The target is a DUF429 domain-containing protein from a Saprospirales bacterium.

Target sequence: MECLWGIDFGARRSGKTAVAIAIEGKVHFHQVEKGIDTDAWIENLMEKHPPTVVAIDAPLSLPAGWCGGIGDLFYRQCDEELKAMSPLFLGGLTGRAVKFSRKARVAGIDIIEAYPKGVVAKLLNCEYPEVGEDLSPLMKLLPEGTDLQLTAQPANEHQLDALICLVTAFRFAAEEAMTFGKYGEGLIYL

Starting nanobody, numbered sequentially along the chain: QVQLQESGGGLVQAGGSLRLSCAASGRTSSLSIVGWFRQAPGKEREFVTAIVLSDGFANYADSVKGRFTISRDNAKNTAYLQMNSLKPEDTAVYYCAGVEFDPDGRRLKNLYWGQGTQVTVSS

Predicted complex (target, then binder):
Amino acid sequence: MECLWGIDFGARRSGKTAVAIAIEGKVHFHQVEKGIDTDAWIENLMEKHPPTVVAIDAPLSLPAGWCGGIGDLFYRQCDEELKAMSPLFLGGLTGRAVKFSRKARVAGIDIIEAYPKGVVAKLLNCEYPEVGEDLSPLMKLLPEGTDLQLTAQPANEHQLDALICLVTAFRFAAEEAMTFGKYGEGLIYL
Amino acid sequence: QVQLQESGGGLVQAGGSLRLSCAASGRTSSLSIVGWFRQAPGKEREFVTAIVLSDGFANYADSVKGRFTISRDNAKNTAYLQMNSLKPEDTAVYYCAGVEFDPDGRRLKNLYWGQGTQVTVSS
């Protein structure tokens, strides 16, 4: 694994999307400027740093009942297990994330749904970290033998959430990530 | 509280079209989603389509994709269901549903239903 990404996925032009990229054992943070089309910006960034694994904080599927199947109309099993927002509450952000994930899979990228709040609640069992806090507890969640150095501290909450997603990407690549939900409806990885 | 009124149902020949309306009144700013469900005699109510009011994101049941289109007019607090290429199996009572989430989106606060409008598609 040479290049892994964590994404905190925000509204299209809000400037709230951040990407944490691990290359050659070093983490670099990237953040879109307000007013810039996030989706085009991500595609350009991928051309420069093509990932093998992407962990993204956004729903990559809809509830089974909403799709005409058997199940709840508003919540996936993974959402209920982790007390996450309904994908429908997030509206068009979910639609953009699903579209992005399809493109990534066609390009041979392993893209997974991450959930930073779940990592904190289930794996760290602590209050949500703030910008500037010691990140050693988070970094200890990395697979054994992973040597990863931050080139800078997260500058804001979005970069922090992107870093937490990146930790999930490493755990997924090492087959250590926890999974929530049911196959076929969509899974959240921690 | 929110009240929903459906209109536009009726009898139509197979292959024809109908347009349903769902007018919302009351605390309409609390709604996040408006959708359509239908119930044929002796069957369970099933999902047809829905639209997120804030950004227009919509989803459709497979049985209606390409034939039905949901839209909304937020200024009129009204959602529309354009039904084209109607088939006898589309015959049902069509219900409008309004969805209200808690402010953080982690719990459903309310689910509102209209009284229904009959759609009958003759062969």

Every structure and binding effect described here is computed, and none has been measured.

Should N59I+P103G+R107H be made, recognition of the target is predicted to continue essentially unaltered. In CDR2, N59 lies against target W66 and hydrogen-bonds to its backbone. Isoleucine gives up that bond but reaches target L62 and L88 as well, while binder I33 loses touch with W66. In CDR3, position 103 still only grazes target F89, and H107 keeps the backbone hydrogen bond to target Y75. Gains and losses may cancel, and the starting design remains the running best.

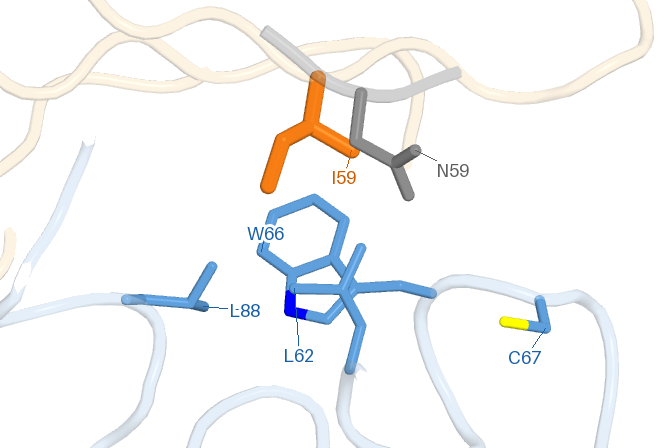
N59I near target L62, W66, C67 and L88, with the old side chain in gray, the new one in orange and target residues in blue. The close-ups each come from a single predicted structure, whose polar contacts are dashed; the description keeps to bonds found in a majority of the models.

R107H alone, compared with the running best, is predicted to reduce affinity for the target. The variant has no reliable modelled pose, so the fate of its bond to target Y75 is unknown. The accompanying mutations may have compensated for histidine in the previous variant.

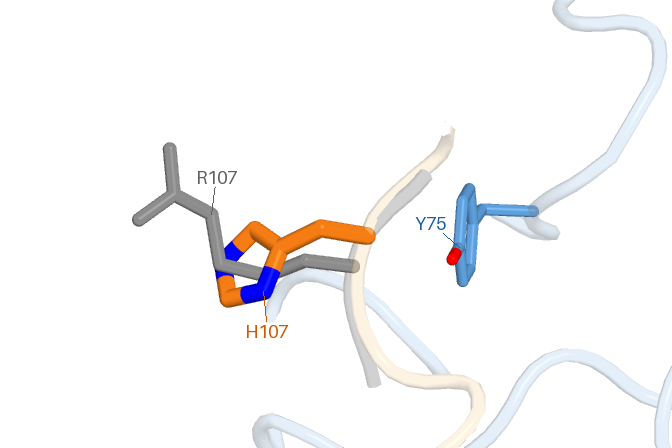
R107H beside target Y75.

Here N59G raises predicted binding and becomes the running best. Glycine gives up the hydrogen bond and nearly all contact with target W66, so its own contacts do not explain the gain. It may make room for a neighbor, since binder F57 now rests against target L62, W66 and L88.

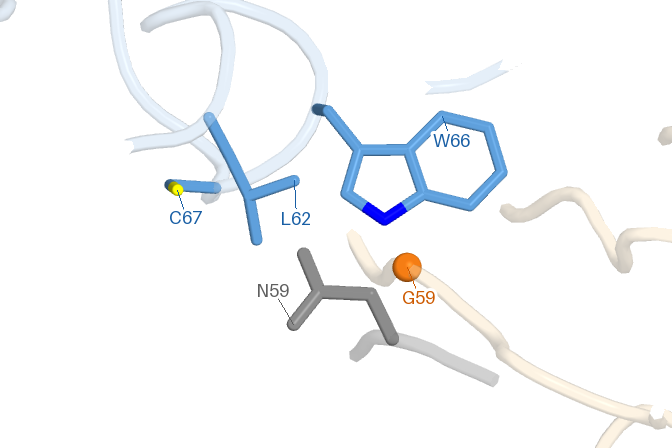
N59G near target L62, W66 and C67.

When F57A is introduced, the complex with the target is expected to be much weaker, and no dependable pose emerges. The CDR2 phenylalanine covers target L62, W66, L88 and G95. Alanine's methyl group probably leaves most of this nonpolar patch uncovered.

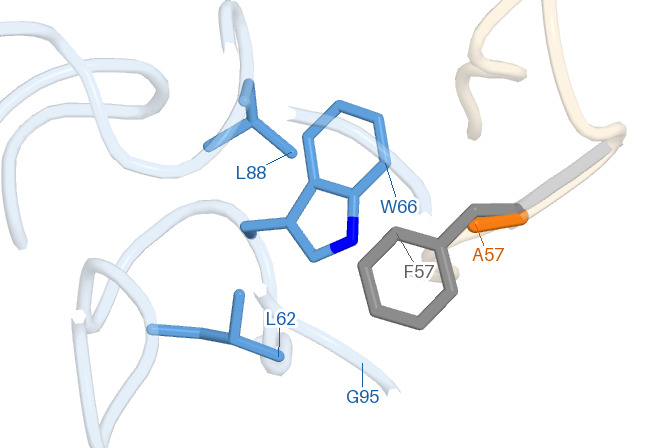
F57A, overlaid on the earlier design's pose, with target L62, W66, L88 and G95.

Following S54R, this binder is predicted to bind the target more tightly. The CDR2 serine has no lasting contact, whereas arginine hydrogen-bonds to the backbone of target F89 and L90. Its length and hydrogen-bond donors plausibly suit carbonyls beyond serine's reach. Binder R106 also gains a backbone hydrogen bond to target Y75, and S54R is carried forward.

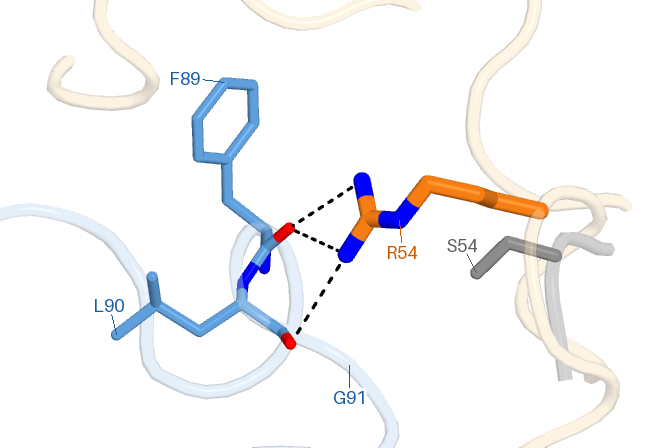
S54R near target F89, L90 and G91.

Should R106W be made, predicted recognition of the target will deteriorate sharply. R106, in CDR3, lies along target K83 and hydrogen-bonds to its backbone, besides bonding to Y75. Tryptophan trades these interactions for contact with target A84 and M85. A bulky, rigid ring may keep CDR3 from settling against this target loop.

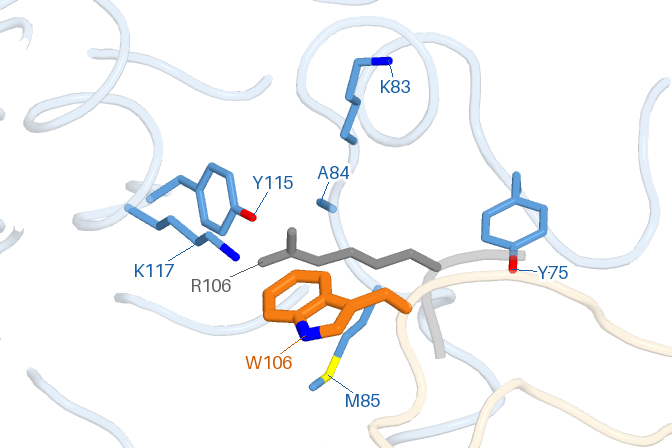
R106W among target Y75, K83, A84 and M85.

D55H, compared with the running best, is predicted to reduce affinity greatly. D55, in CDR2, touches target G91 and hydrogen-bonds to the backbone of G92. Histidine touches both glycines but loses the bond, perhaps because a compact carboxylate is the better acceptor for an exposed backbone amide. The surroundings shift too: binder V52 and F57 leave G91, and R54 loses its bond to L90. New contacts from binder V52 to target W66 and from framework D62 to target G68 evidently do not make up for this.

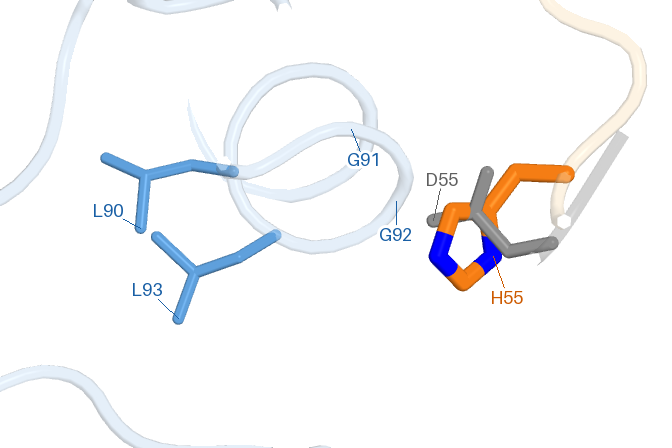
D55H near target L90, G91, G92 and L93.

Here D104E+R106S+L108I, all in CDR3, raises computed binding and gives a new running best. Position 104 only skims target M85 and F89, as before. Serine at 106 drops arginine's hydrogen bonds, which shows that this combination can do without them, and it removes a positive charge near target K83 and K117. I108 settles against target F74, where leucine only brushed Y75. Better nonpolar contact and less repulsion could both help, but no single mutation can be credited.

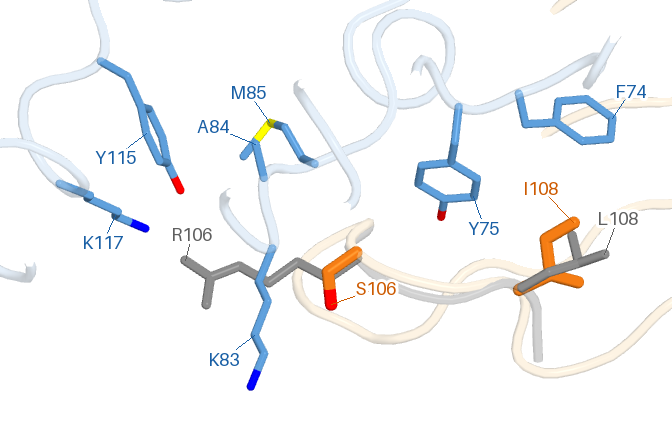
R106S and L108I near target F74, Y75, K83, A84 and M85.

When S106G+L111Y is introduced, the modelled complex is tighter, and both CDR3 mutations are kept. G106 forms a main-chain hydrogen bond with target S86, while Y111 makes only faint contact with F74. Binder R107 now lies against target Y75, forms a salt bridge with E80 and hydrogen-bonds to the backbone of A84. Meanwhile binder F101 leaves F74 and Y75, and G105 loses its bond to Y75. Glycine's flexibility may permit this rearrangement, though its effect cannot be separated from the tyrosine's.

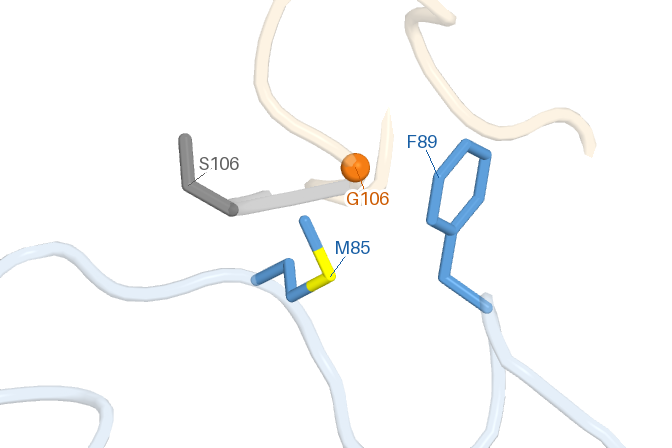
S106G near target M85 and F89, with the old binder overlaid on the new pose.

Following R107A, this binder is expected to bind the target far less tightly. Alanine loses the salt bridge to target E80, the bond to A84 and the contact with K83, and scarcely reaches Y75. The bond between binder G106 and target S86 goes as well, suggesting that the arginine anchors this stretch of CDR3.

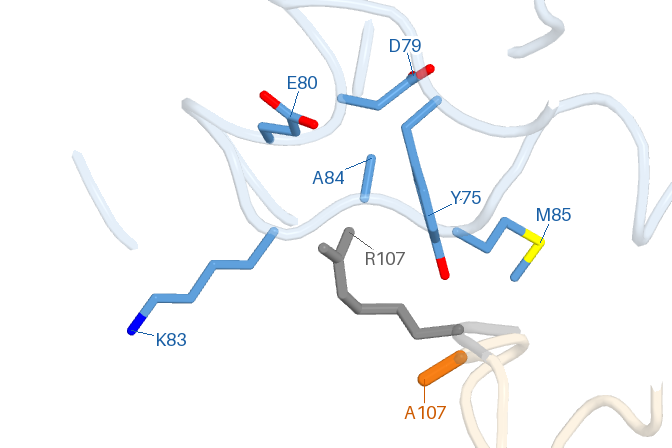
R107A among target Y75, E80, K83 and A84.

Should A50D be made, recognition of the target is predicted to deteriorate severely. Position 50, in CDR2, touches target W66 with either side chain, but with aspartate there, binder I33, V52 and F57 all lose that tryptophan. A carboxylate is costly to strip of water and probably disrupts this hydrophobic cluster.

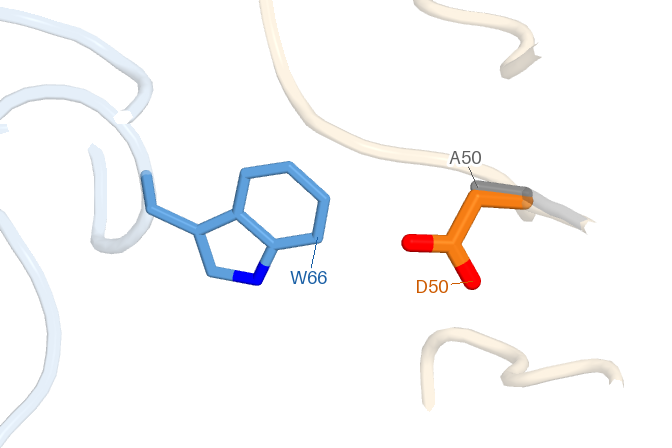
A50D beside target W66, with the old binder overlaid on the new pose.

R54V+I108R, compared with the running best, is predicted to reduce affinity substantially. R54 by now only brushes target F89 and L90, and valine makes no stable contact. R108 retains contact with target F74 and the backbone bond to Y75, but no longer nestles against Y75 as isoleucine does. Binder F57 also loses W66 and G92, and F101 loses L88. A charged side chain may suit the aromatic pair poorly, but either mutation could be responsible.

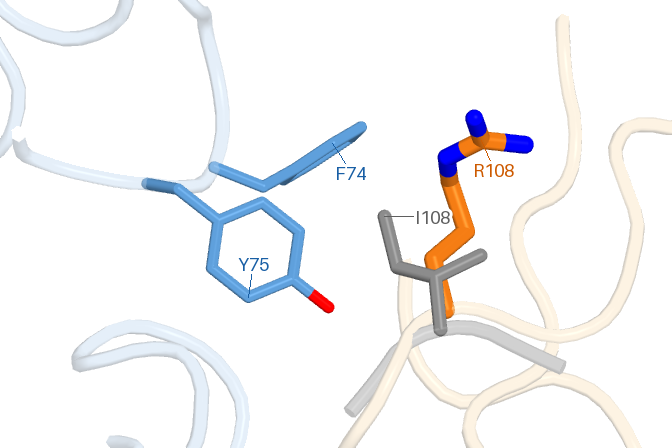
I108R near target F74 and Y75.

Here V52L+R107K lowers predicted binding by a wide margin. In CDR2, leucine keeps target G91 but loses W66, and binder F57 slips off L88 and G91. Lysine preserves the positive charge at 107, yet forms neither the salt bridge to target E80 nor the bond to A84. Arginine's longer reach and branched guanidinium group may be needed, although V52L could share the blame.

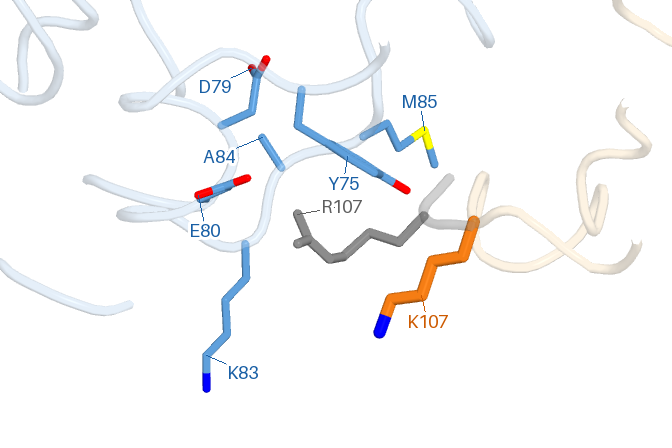
R107K among target Y75, E80, K83 and A84.

When G59Y+P103R+R107N is introduced, the complex is expected to be far weaker, and its pose is too uncertain to show new contacts. Asparagine is short and neutral, so it cannot reproduce the salt bridge from 107 to target E80. Tyrosine at 59 might crowd target W66, and replacing P103, at the edge of target F89, might loosen CDR3. These possibilities cannot be told apart.

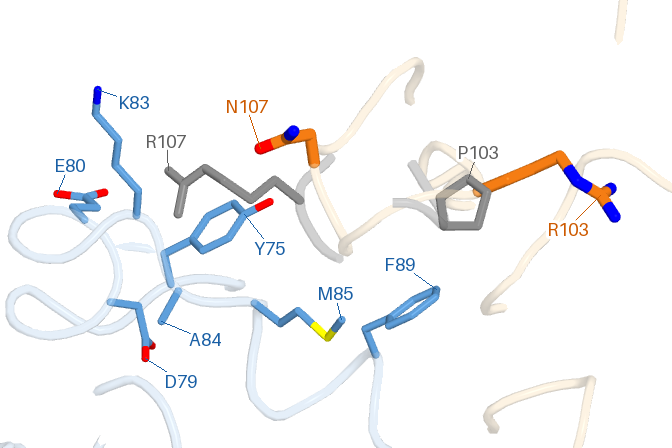
R107N and P103R near target Y75, E80, K83, A84 and F89.

Following F101L+Y111V, this binder is predicted to bind the target much less tightly. F101 spans target S86, L88 and F89, whereas leucine holds only F89. Valine at 111 loses tyrosine's light touch on F74, and binder I33 and V52 both leave W66. The lost ring at 101 is a plausible cause, but it is not tested alone.

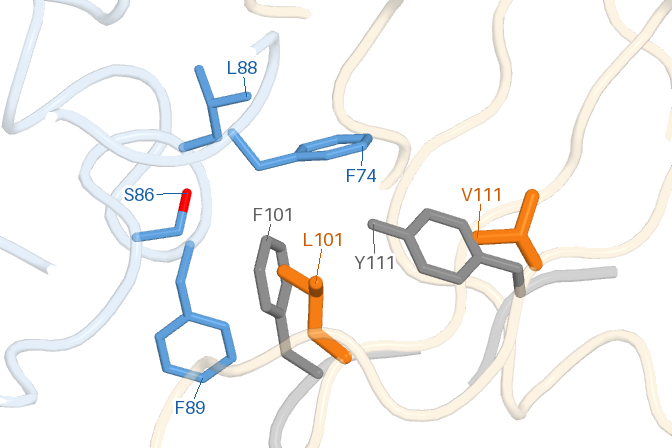
F101L and Y111V near target F74, S86, L88 and F89.

The best design overall carries S54R+N59G+D104E+R106G+L108I+L111Y. It has a confidently modelled interface and is predicted to bind far better than the starting nanobody.

Final sequence: QVQLQESGGGLVQAGGSLRLSCAASGRTSSLSIVGWFRQAPGKEREFVTAIVLRDGFAGYADSVKGRFTISRDNAKNTAYLQMNSLKPEDTAVYYCAGVEFDPEGGRIKNYYWGQGTQVTVSS

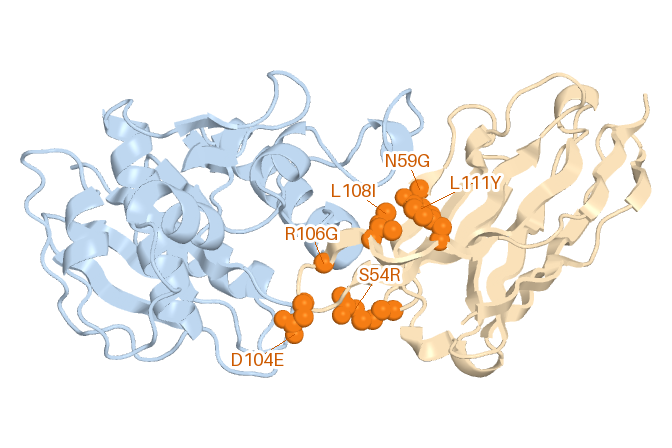
The final complex, with the target in pale blue, the binder in pale orange and side chains that differ from the start as orange spheres.

The predictions favor a binder that covers the target's hydrophobic patch around W66 and L88 with nonpolar side chains: I33, a small A50, V52 and an aromatic F57, with F101 extending over L88 and F89. Glycine is preferred at 59. Nearby, D55 supplies an acceptor for the backbone of target G92, and arginine is favored over serine at 54, though its hydrogen bonds do not persist. Framework F37 and F47 meet target L73, while V99 and I108 offer aliphatic surface to F74.

In CDR3, the predictions favor a small residue at 106, where glycine bonds to target S86, followed by arginine at 107 to engage E80 and A84. They argue against a carboxylate at 50, histidine at 55, loss of the ring at 57, tryptophan at 106 and replacement of R107. Leucine at 52 or 101, arginine at 108 and tyrosine at 59 also look risky, though each appears only alongside other mutations.